Designing a minibinder for a gamma carbonic anhydrase family protein

The target is a gamma carbonic anhydrase family protein from Eggerthellaceae.

Target sequence: MIIEFKGMRPDIEKAAYIAENATISGDVALGEGSSVWFNAVMRAEVAPITVGALSNVQDHVMLHADYDCPVVIGDRVSIGHGAIVHGATIEDRVIVGMGAIVMNGAVVGEGSIIAAGALVKEGMVVPPYSLVAGVPGVVKKTFEPGQRPQENNDEVYTADALAYAEAPHYPVPAK

Starting binder sequence: MIEKYRKIIRELKRLERELKRKRAENEGKDPQKNQELRREYYIALAKKKSAERKLKAEIRKEAEKEKQ

Structure prediction before any mutation:
């Protein structure tokens, strides 16, 4: 469902795939080859949401921009199932683990991994190529570029997005 | 790194002011252009805040090295 709100229309034409049951409202811009998956919600009323090229917003993800806190998602980012990114900056090639929470003003540095269920506190600066885990999240270790796990996760989702864009869709039959 | 971030912050402050001015000049005119300018303004603001936070982190790191 695509919602124009107060004259702000989502800019979605460059995306490779958007699930029909995703909700995208307001000042949202999707980059080339990006994808938005089932039941994801992206709501940008008071500040914009931008998603970079080849990035994926997985099932049940919530992206919400707050006053003076836009959501800025870089290129080749993977935002895992059920994660919440609220008013934060996620730099290129980051992986946000499923069920993680990234709060207003946080900056997650390029190539970092936020572990599943971790809490990135308001205003936290995560260095590049770092693993953050726990509640509250703390940096556990760092990686060399190209040495981190799930290096190609964005490519898997990009391929899946193209396949889903061509897949036949059918309603669940009434009984 | 400290001076690099200070330079980036100065440049983003200039860009933020210019975009704010352009938004005011185009208010009530081209709605699509207004949405684009608004988006650019908030991206510049986010980049500036990110650089400011990184600068604080670098200053803290330098202070800790002096204690060694």
């Amino acid at each position: 469902m695509i919602i124009e709100f107060k004259g702000m229309r989502p800019d979605i034409e460059k995306a490779a795939y958007i699930a029909e049951n995703a909700t995208i409202s307001g000042d949202v811009a999707l980059g080339e080859g990006s994808s938005v998956w089932f039941n994801a919600v992206m709501r940008a009323e008071v500040a914009p949401i931008t998603v970079g090229a080849l990035s994926n917003v997985q099932d049940h993800v919530m992206l919400h921009a707050d006053y003076d806190c836009p959501v800025v998602i870089g290129d080749r980012v993977s935002i895992g199932h059920g994660a919440i990114v609220h008013g934060a900056t996620i730099e290129d090639r980051v992986i946000v683990g499923m069920g993680a929470i990234v709060m207003n003003g946080a900056v997650v540095g390029e190539g970092s991994i936020i572990a599943a269920g971790a809490l990135v506190k308001e205003g936290m600066v995560v260095p590049p190529y770092s693993l953050v885990a726990g509640v509250p999240g703390v940096v556990k270790k760092t990686f060399e570029p190209g040495q981190r796990p799930q290096e190609n996760n964005d490519e898997v989702y990009t391929a899946d997005a193209l396949a889903y864009a061509e897949a036949p869709h059918y309603p669940v039959p009434a009984k | 790194m400290i001076e690099k971030y200070r330079k980036i912050i100065r440049e983003l402050k200039r860009l933020e002011r210019e975009l704010k001015r352009k938004r005011a000049e185009n208010e009530g005119k081209d709605p699509q252009k207004n949405q684009e300018l608004r988006r650019e303004y908030y991206i510049a603001l986010a980049k500036k805040k990110s650089a400011e936070r990184k600068l604080k982190a670098e200053i803290r790191k330098e202070a800790e090295k002096e204690k060694q």

All structures and binding outcomes here are computed predictions, not experimental measurements.

1. Problem: How does the binder fare with valine in place of Ile43, on its second helix? Solution: It ranks about level with the starting design, which remains the current lead. Ile43 rests against the target's Thr50, while valine, one carbon smaller, only grazes it. That bit of packing appears to matter little.

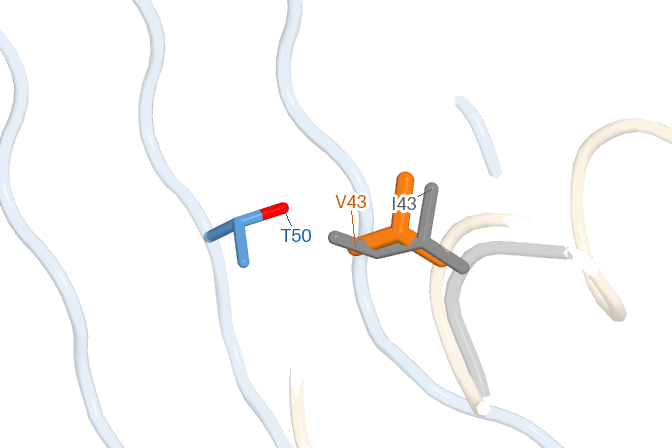
Valine (orange) in place of Ile43 (gray), beside the target's Thr50 (blue). In every panel, a dashed line is a polar contact in that particular model; the text counts only contacts that most of the models share.

2. Problem: What happens with histidine in place of Arg38 and lysine in place of Arg39, on the same helix? Solution: The candidate ranks lower. In the current lead, both arginines form salt bridges with the target's Asp27. Arg38 also hydrogen-bonds to the backbone of target Val46, and Arg39 lies against target Ala29, Pro48 and Thr50. The candidate cannot be placed reliably on the target. Histidine is mostly uncharged and lysine offers fewer hydrogen bonds, so either could weaken this network.

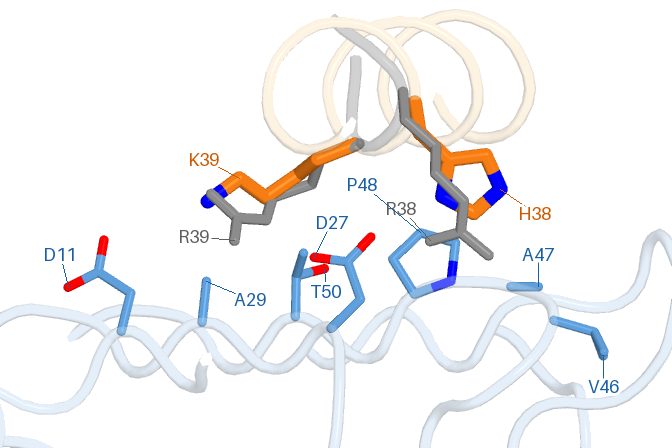
Histidine in place of Arg38 and lysine in place of Arg39, with target residues including Asp27, Val46 and Pro48.

3. Problem: What does isoleucine in place of Ala46, midway along the second helix, do? Solution: It ranks lower, so alanine stays. The binder's Ala46 sets its methyl group against the target's Pro70. Isoleucine's contacts are uncertain, but a bulky, branched side chain may not fit where the helix comes so close.

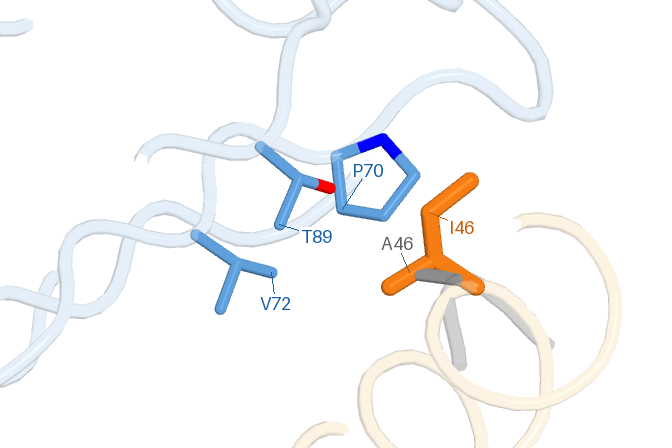
Isoleucine in place of Ala46, with the target's Pro70, Val72 and Thr89.

4. Problem: How do proline in place of Arg39 and glutamate in place of Leu45 affect the design? Solution: Together they rank lower than the current lead, and no dependable bound structure emerges. Proline cannot keep the salt bridge to target Asp27 and tends to break helices. Leu45 lightly brushes target Asp68, so glutamate there could bring like charges together. Either mutation might be responsible.

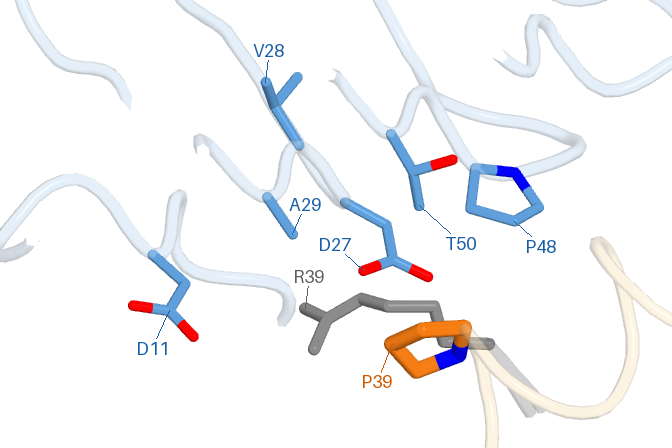
Proline in place of Arg39, laid onto the earlier design's pose near target Asp27, Ala29, Pro48 and Thr50.

5. Problem: What follows from valine in place of Ala57, farther along the second helix? Solution: This candidate ranks higher and becomes the current lead. Alanine makes no lasting contact with the target, whereas valine reaches the target's Val125. The added hydrophobic contact at this end of the interface probably explains the gain.

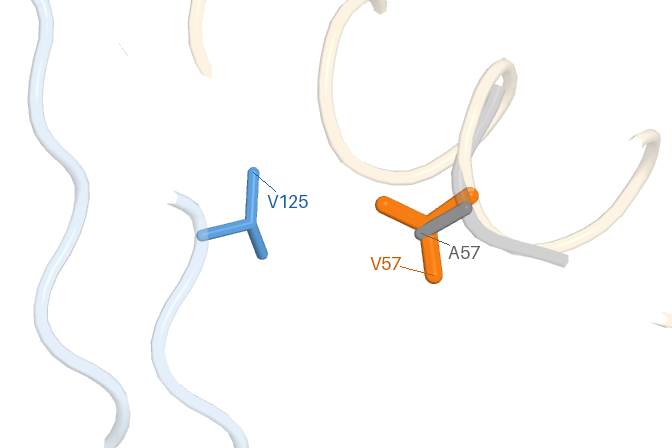
Valine in place of Ala57, with the target's Val125.

6. Problem: Where does a candidate with tyrosine in place of Arg38 and threonine in place of Ile43 stand? Solution: It ranks lower and is set aside. Tyrosine leans on the target's Asp27 and Pro48, but loses arginine's salt bridge to Asp27 and its hydrogen bonds to the target backbone at Glu45 and Val46. Threonine hardly reaches target Thr50. The binder's Gln35 and Arg39 also lose their packing against target Asp27 and Pro48, respectively. Since valine is tolerated at binder position 43, losing Arg38 is the likelier cause, though neither mutation is tested alone.

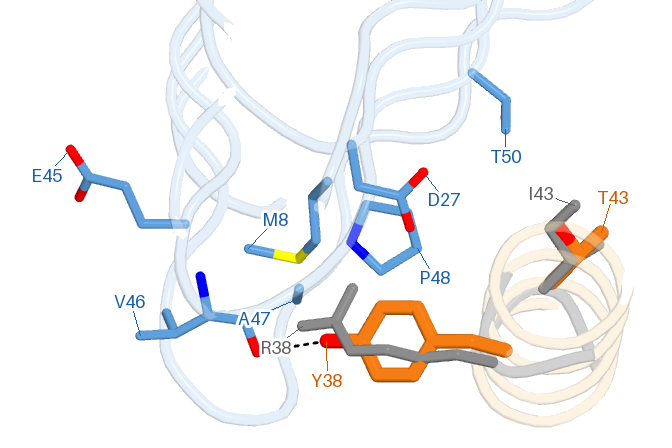
Tyrosine in place of Arg38 and threonine in place of Ile43, with target residues including Asp27, Pro48 and Thr50.

7. Problem: What is the effect of methionine in place of Gln35 and arginine in place of Lys49? Solution: The pair ranks lower. Gln35 touches the target's Met8 and hydrogen-bonds to its Asp27 and the backbone of its Arg9, while Lys49 hydrogen-bonds to the backbone of target Asp68. The new contacts are unresolved. Methionine lacks glutamine's hydrogen-bonding amide, a plausible cost, but the larger arginine may contribute too.

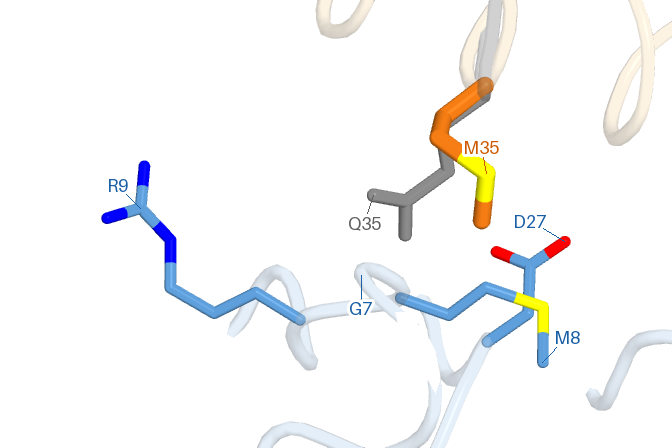
Methionine in place of Gln35, laid onto the earlier design's pose beside target Gly7, Met8, Arg9 and Asp27.

8. Problem: How does alanine in place of Lys56, next to the binder's Val57, compare? Solution: The design ranks higher, and the mutation joins the current lead. Neither side chain holds a steady contact with the target, so contacts do not explain the result. Alanine's strong preference for helices is one possible reason.

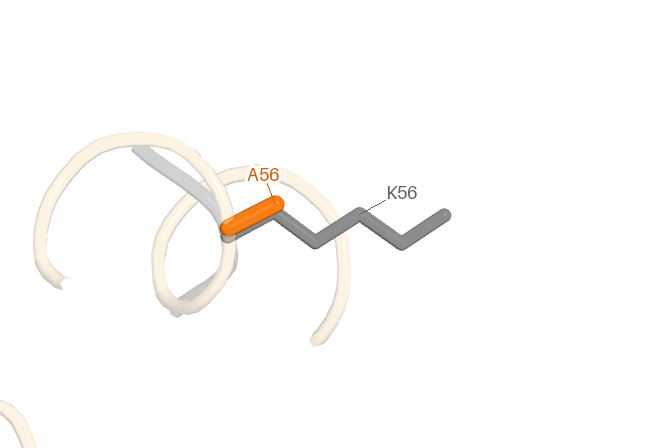
Alanine in place of Lys56, with no target residue near enough to draw.

9. Problem: What comes of methionine in place of Arg38 and arginine in place of Tyr42? Solution: This candidate ranks far lower, and its position on the target is uncertain. Methionine cannot reproduce Arg38's salt bridge or backbone hydrogen bonds. Tyr42 lays its ring on the target's Ala47, Pro48 and Pro70, a nonpolar patch that probably suits a charged arginine poorly. Disturbing both neighboring sites may account for the size of the drop.

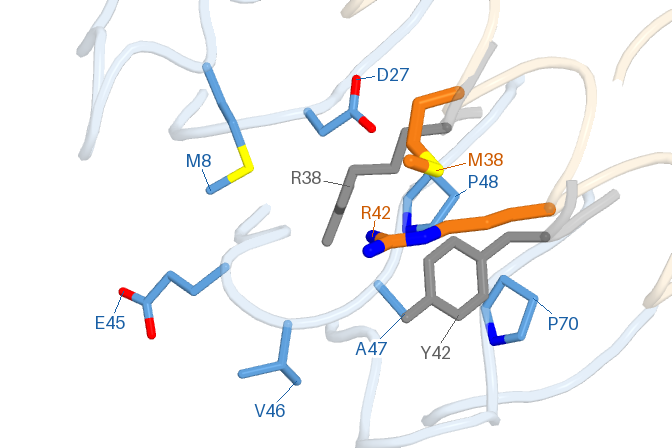
Methionine in place of Arg38 and arginine in place of Tyr42, with target residues including Asp27, Ala47, Pro48 and Pro70.

10. Problem: How does the design respond to valine in place of Leu45 and serine in place of Val57? Solution: It ranks far lower. In the current lead, Leu45 rests on target Asp68 and Val57 on target Val125, but the candidate has no trustworthy placement to compare. Small, polar serine probably gives up the hydrophobic contact, and valine is shorter than leucine and less suited to a helix. Their shares of the loss cannot be separated.

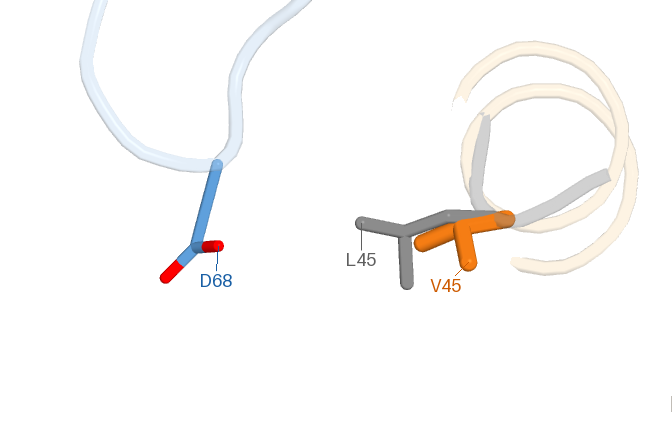
Valine in place of Leu45, with the target's Asp68.

11. Problem: What happens with valine in place of Ile43 together with alanine in place of Ser50? Solution: The combination ranks higher, and both mutations are carried forward. Val43 meets target Thr50 and Ala50 meets target Val107, as their predecessors do, while the binder's Leu45 loses its contact with target Asp68. Val43 alone makes little difference in the starting design, which points tentatively to Ala50. Its methyl group may suit the nonpolar Val107 better than serine's hydroxyl does.

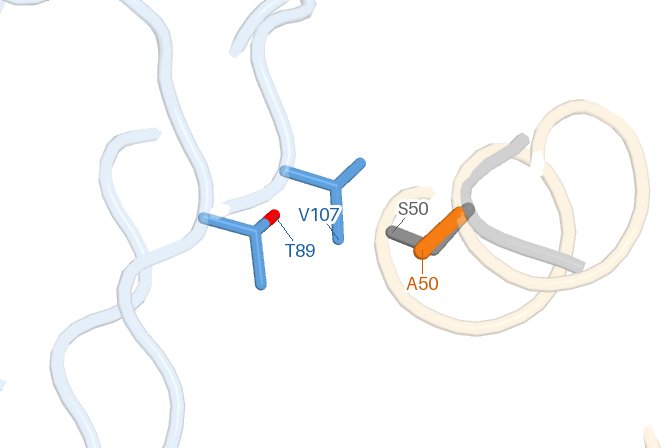
Alanine in place of Ser50, with the target's Thr89 and Val107.

12. Problem: What do tyrosine in place of Arg23, on the first helix, and lysine in place of Glu36, on the second, do? Solution: The candidate ranks higher and takes over as the current lead. Binder position 23 has no steady target contact before or after. Glu36 sits near the target's Asp11, another negative charge, and lysine removes that pairing without forming a lasting contact itself. Relief of repulsion is a reasonable explanation, although a contribution from tyrosine cannot be excluded.

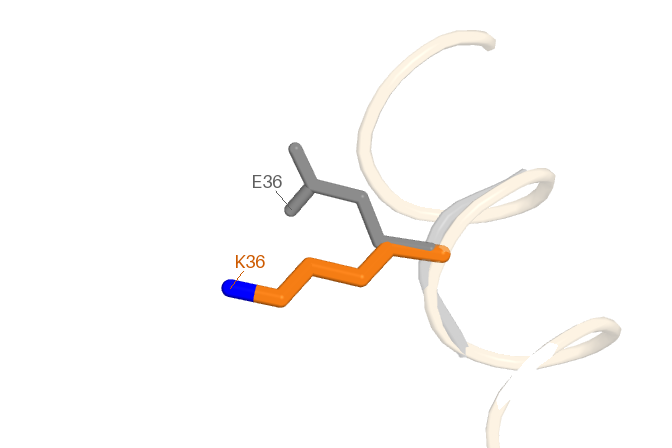
Lysine in place of Glu36, with no target residue close enough to show.

13. Problem: How does tryptophan in place of Arg53 fare? Solution: It ranks lower, so arginine is kept. Arg53 lies against the target's Gly105 and Val125 and hydrogen-bonds to the Gly105 backbone, while tryptophan retains only the Val125 contact. Elsewhere, the binder's Val43 gains packing against target Thr50 and Val72, but its Lys49 loses the bond to target Asp68 and its Val57 leaves Val125. The bulky ring seems to shift the helix at a net cost.

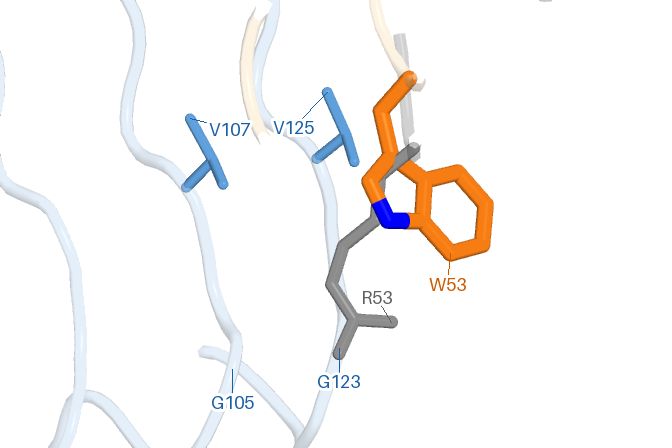
Tryptophan in place of Arg53, with the target's Gly105, Val107, Gly123 and Val125.

14. Problem: What results from tyrosine in place of both Arg39 and Arg53? Solution: The design ranks far lower. In the current lead, Arg39 forms salt bridges with target Asp11 and Asp27, and Arg53 bonds to the backbone of target Gly105. Where the tyrosines would sit is unclear, but neutral rings cannot form salt bridges and may fit poorly where flexible arginines lie.

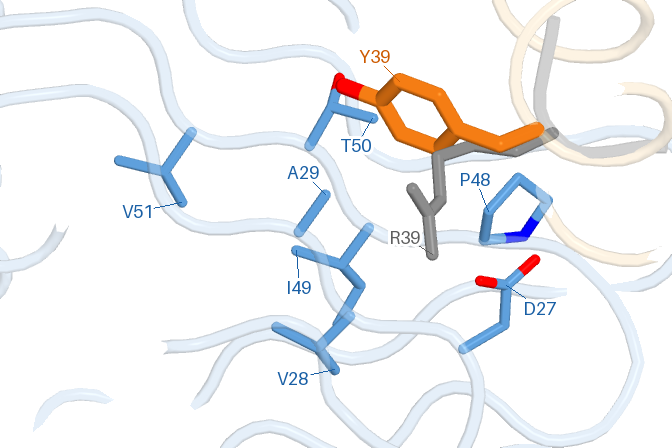
Tyrosine in place of Arg39, laid onto the earlier design's pose near target Asp27, Ala29, Pro48 and Thr50.

15. Problem: Where do leucine in place of Ala46 and asparagine in place of Arg53 leave the design? Solution: It ranks far lower, with no reliable bound arrangement, and the current lead stands. Leucine may crowd the target's Pro70, as suspected for isoleucine, and asparagine is probably too short to reach target Gly105. Both could contribute.

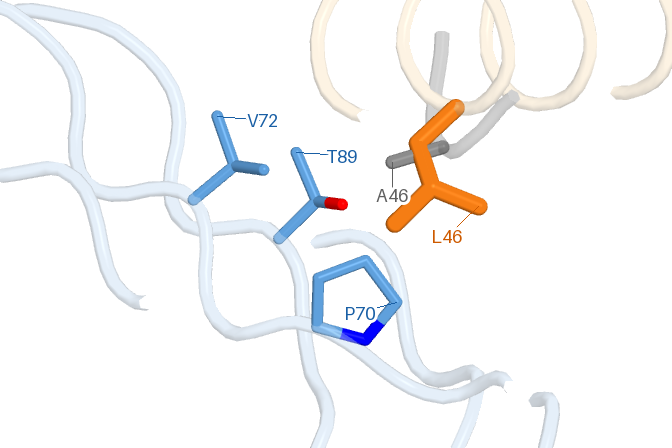
Leucine in place of Ala46, with the target's Pro70, Val72 and Thr89.

The best design overall is candidate 12, which ranks far higher than the start and has a confidently predicted interface. It carries Tyr23, Lys36, Val43, Ala50, Ala56 and Val57.

Final binder sequence: MIEKYRKIIRELKRLERELKRKYAENEGKDPQKNQKLRREYYVALAKKKAAERKLAVEIRKEAEKEKQ

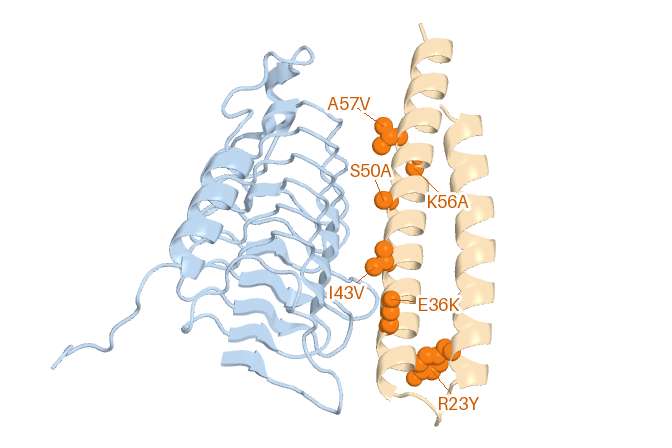
The final complex, with the target pale blue, the binder pale orange and side chains that differ from the start as orange spheres.

Against this target, the predictions favor a binder whose second helix carries the interface. At one end, they favor Gln35, Arg38 and Arg39, supplying hydrogen bonds and positive charge around the target's Asp27 and Asp11. In the middle, they favor aromatic Tyr42 over the target's prolines, with small, nonpolar Ala46 and Ala50 facing target Pro70 and Val107. The best design also keeps long, basic side chains: Lys49 and Arg53 reach the target backbone, and Lys54, never varied here, pairs with target Glu91. Hydrophobic Val57 extends the interface to target Val125.

The predictions disfavor bulk at binder position 46, tryptophan at 53, and every tested candidate that replaces Arg38, Arg39 or Arg53. More tentatively, because the evidence comes from paired mutations, they argue against proline within the helix and acidic side chains near the target's Asp11 or Asp68.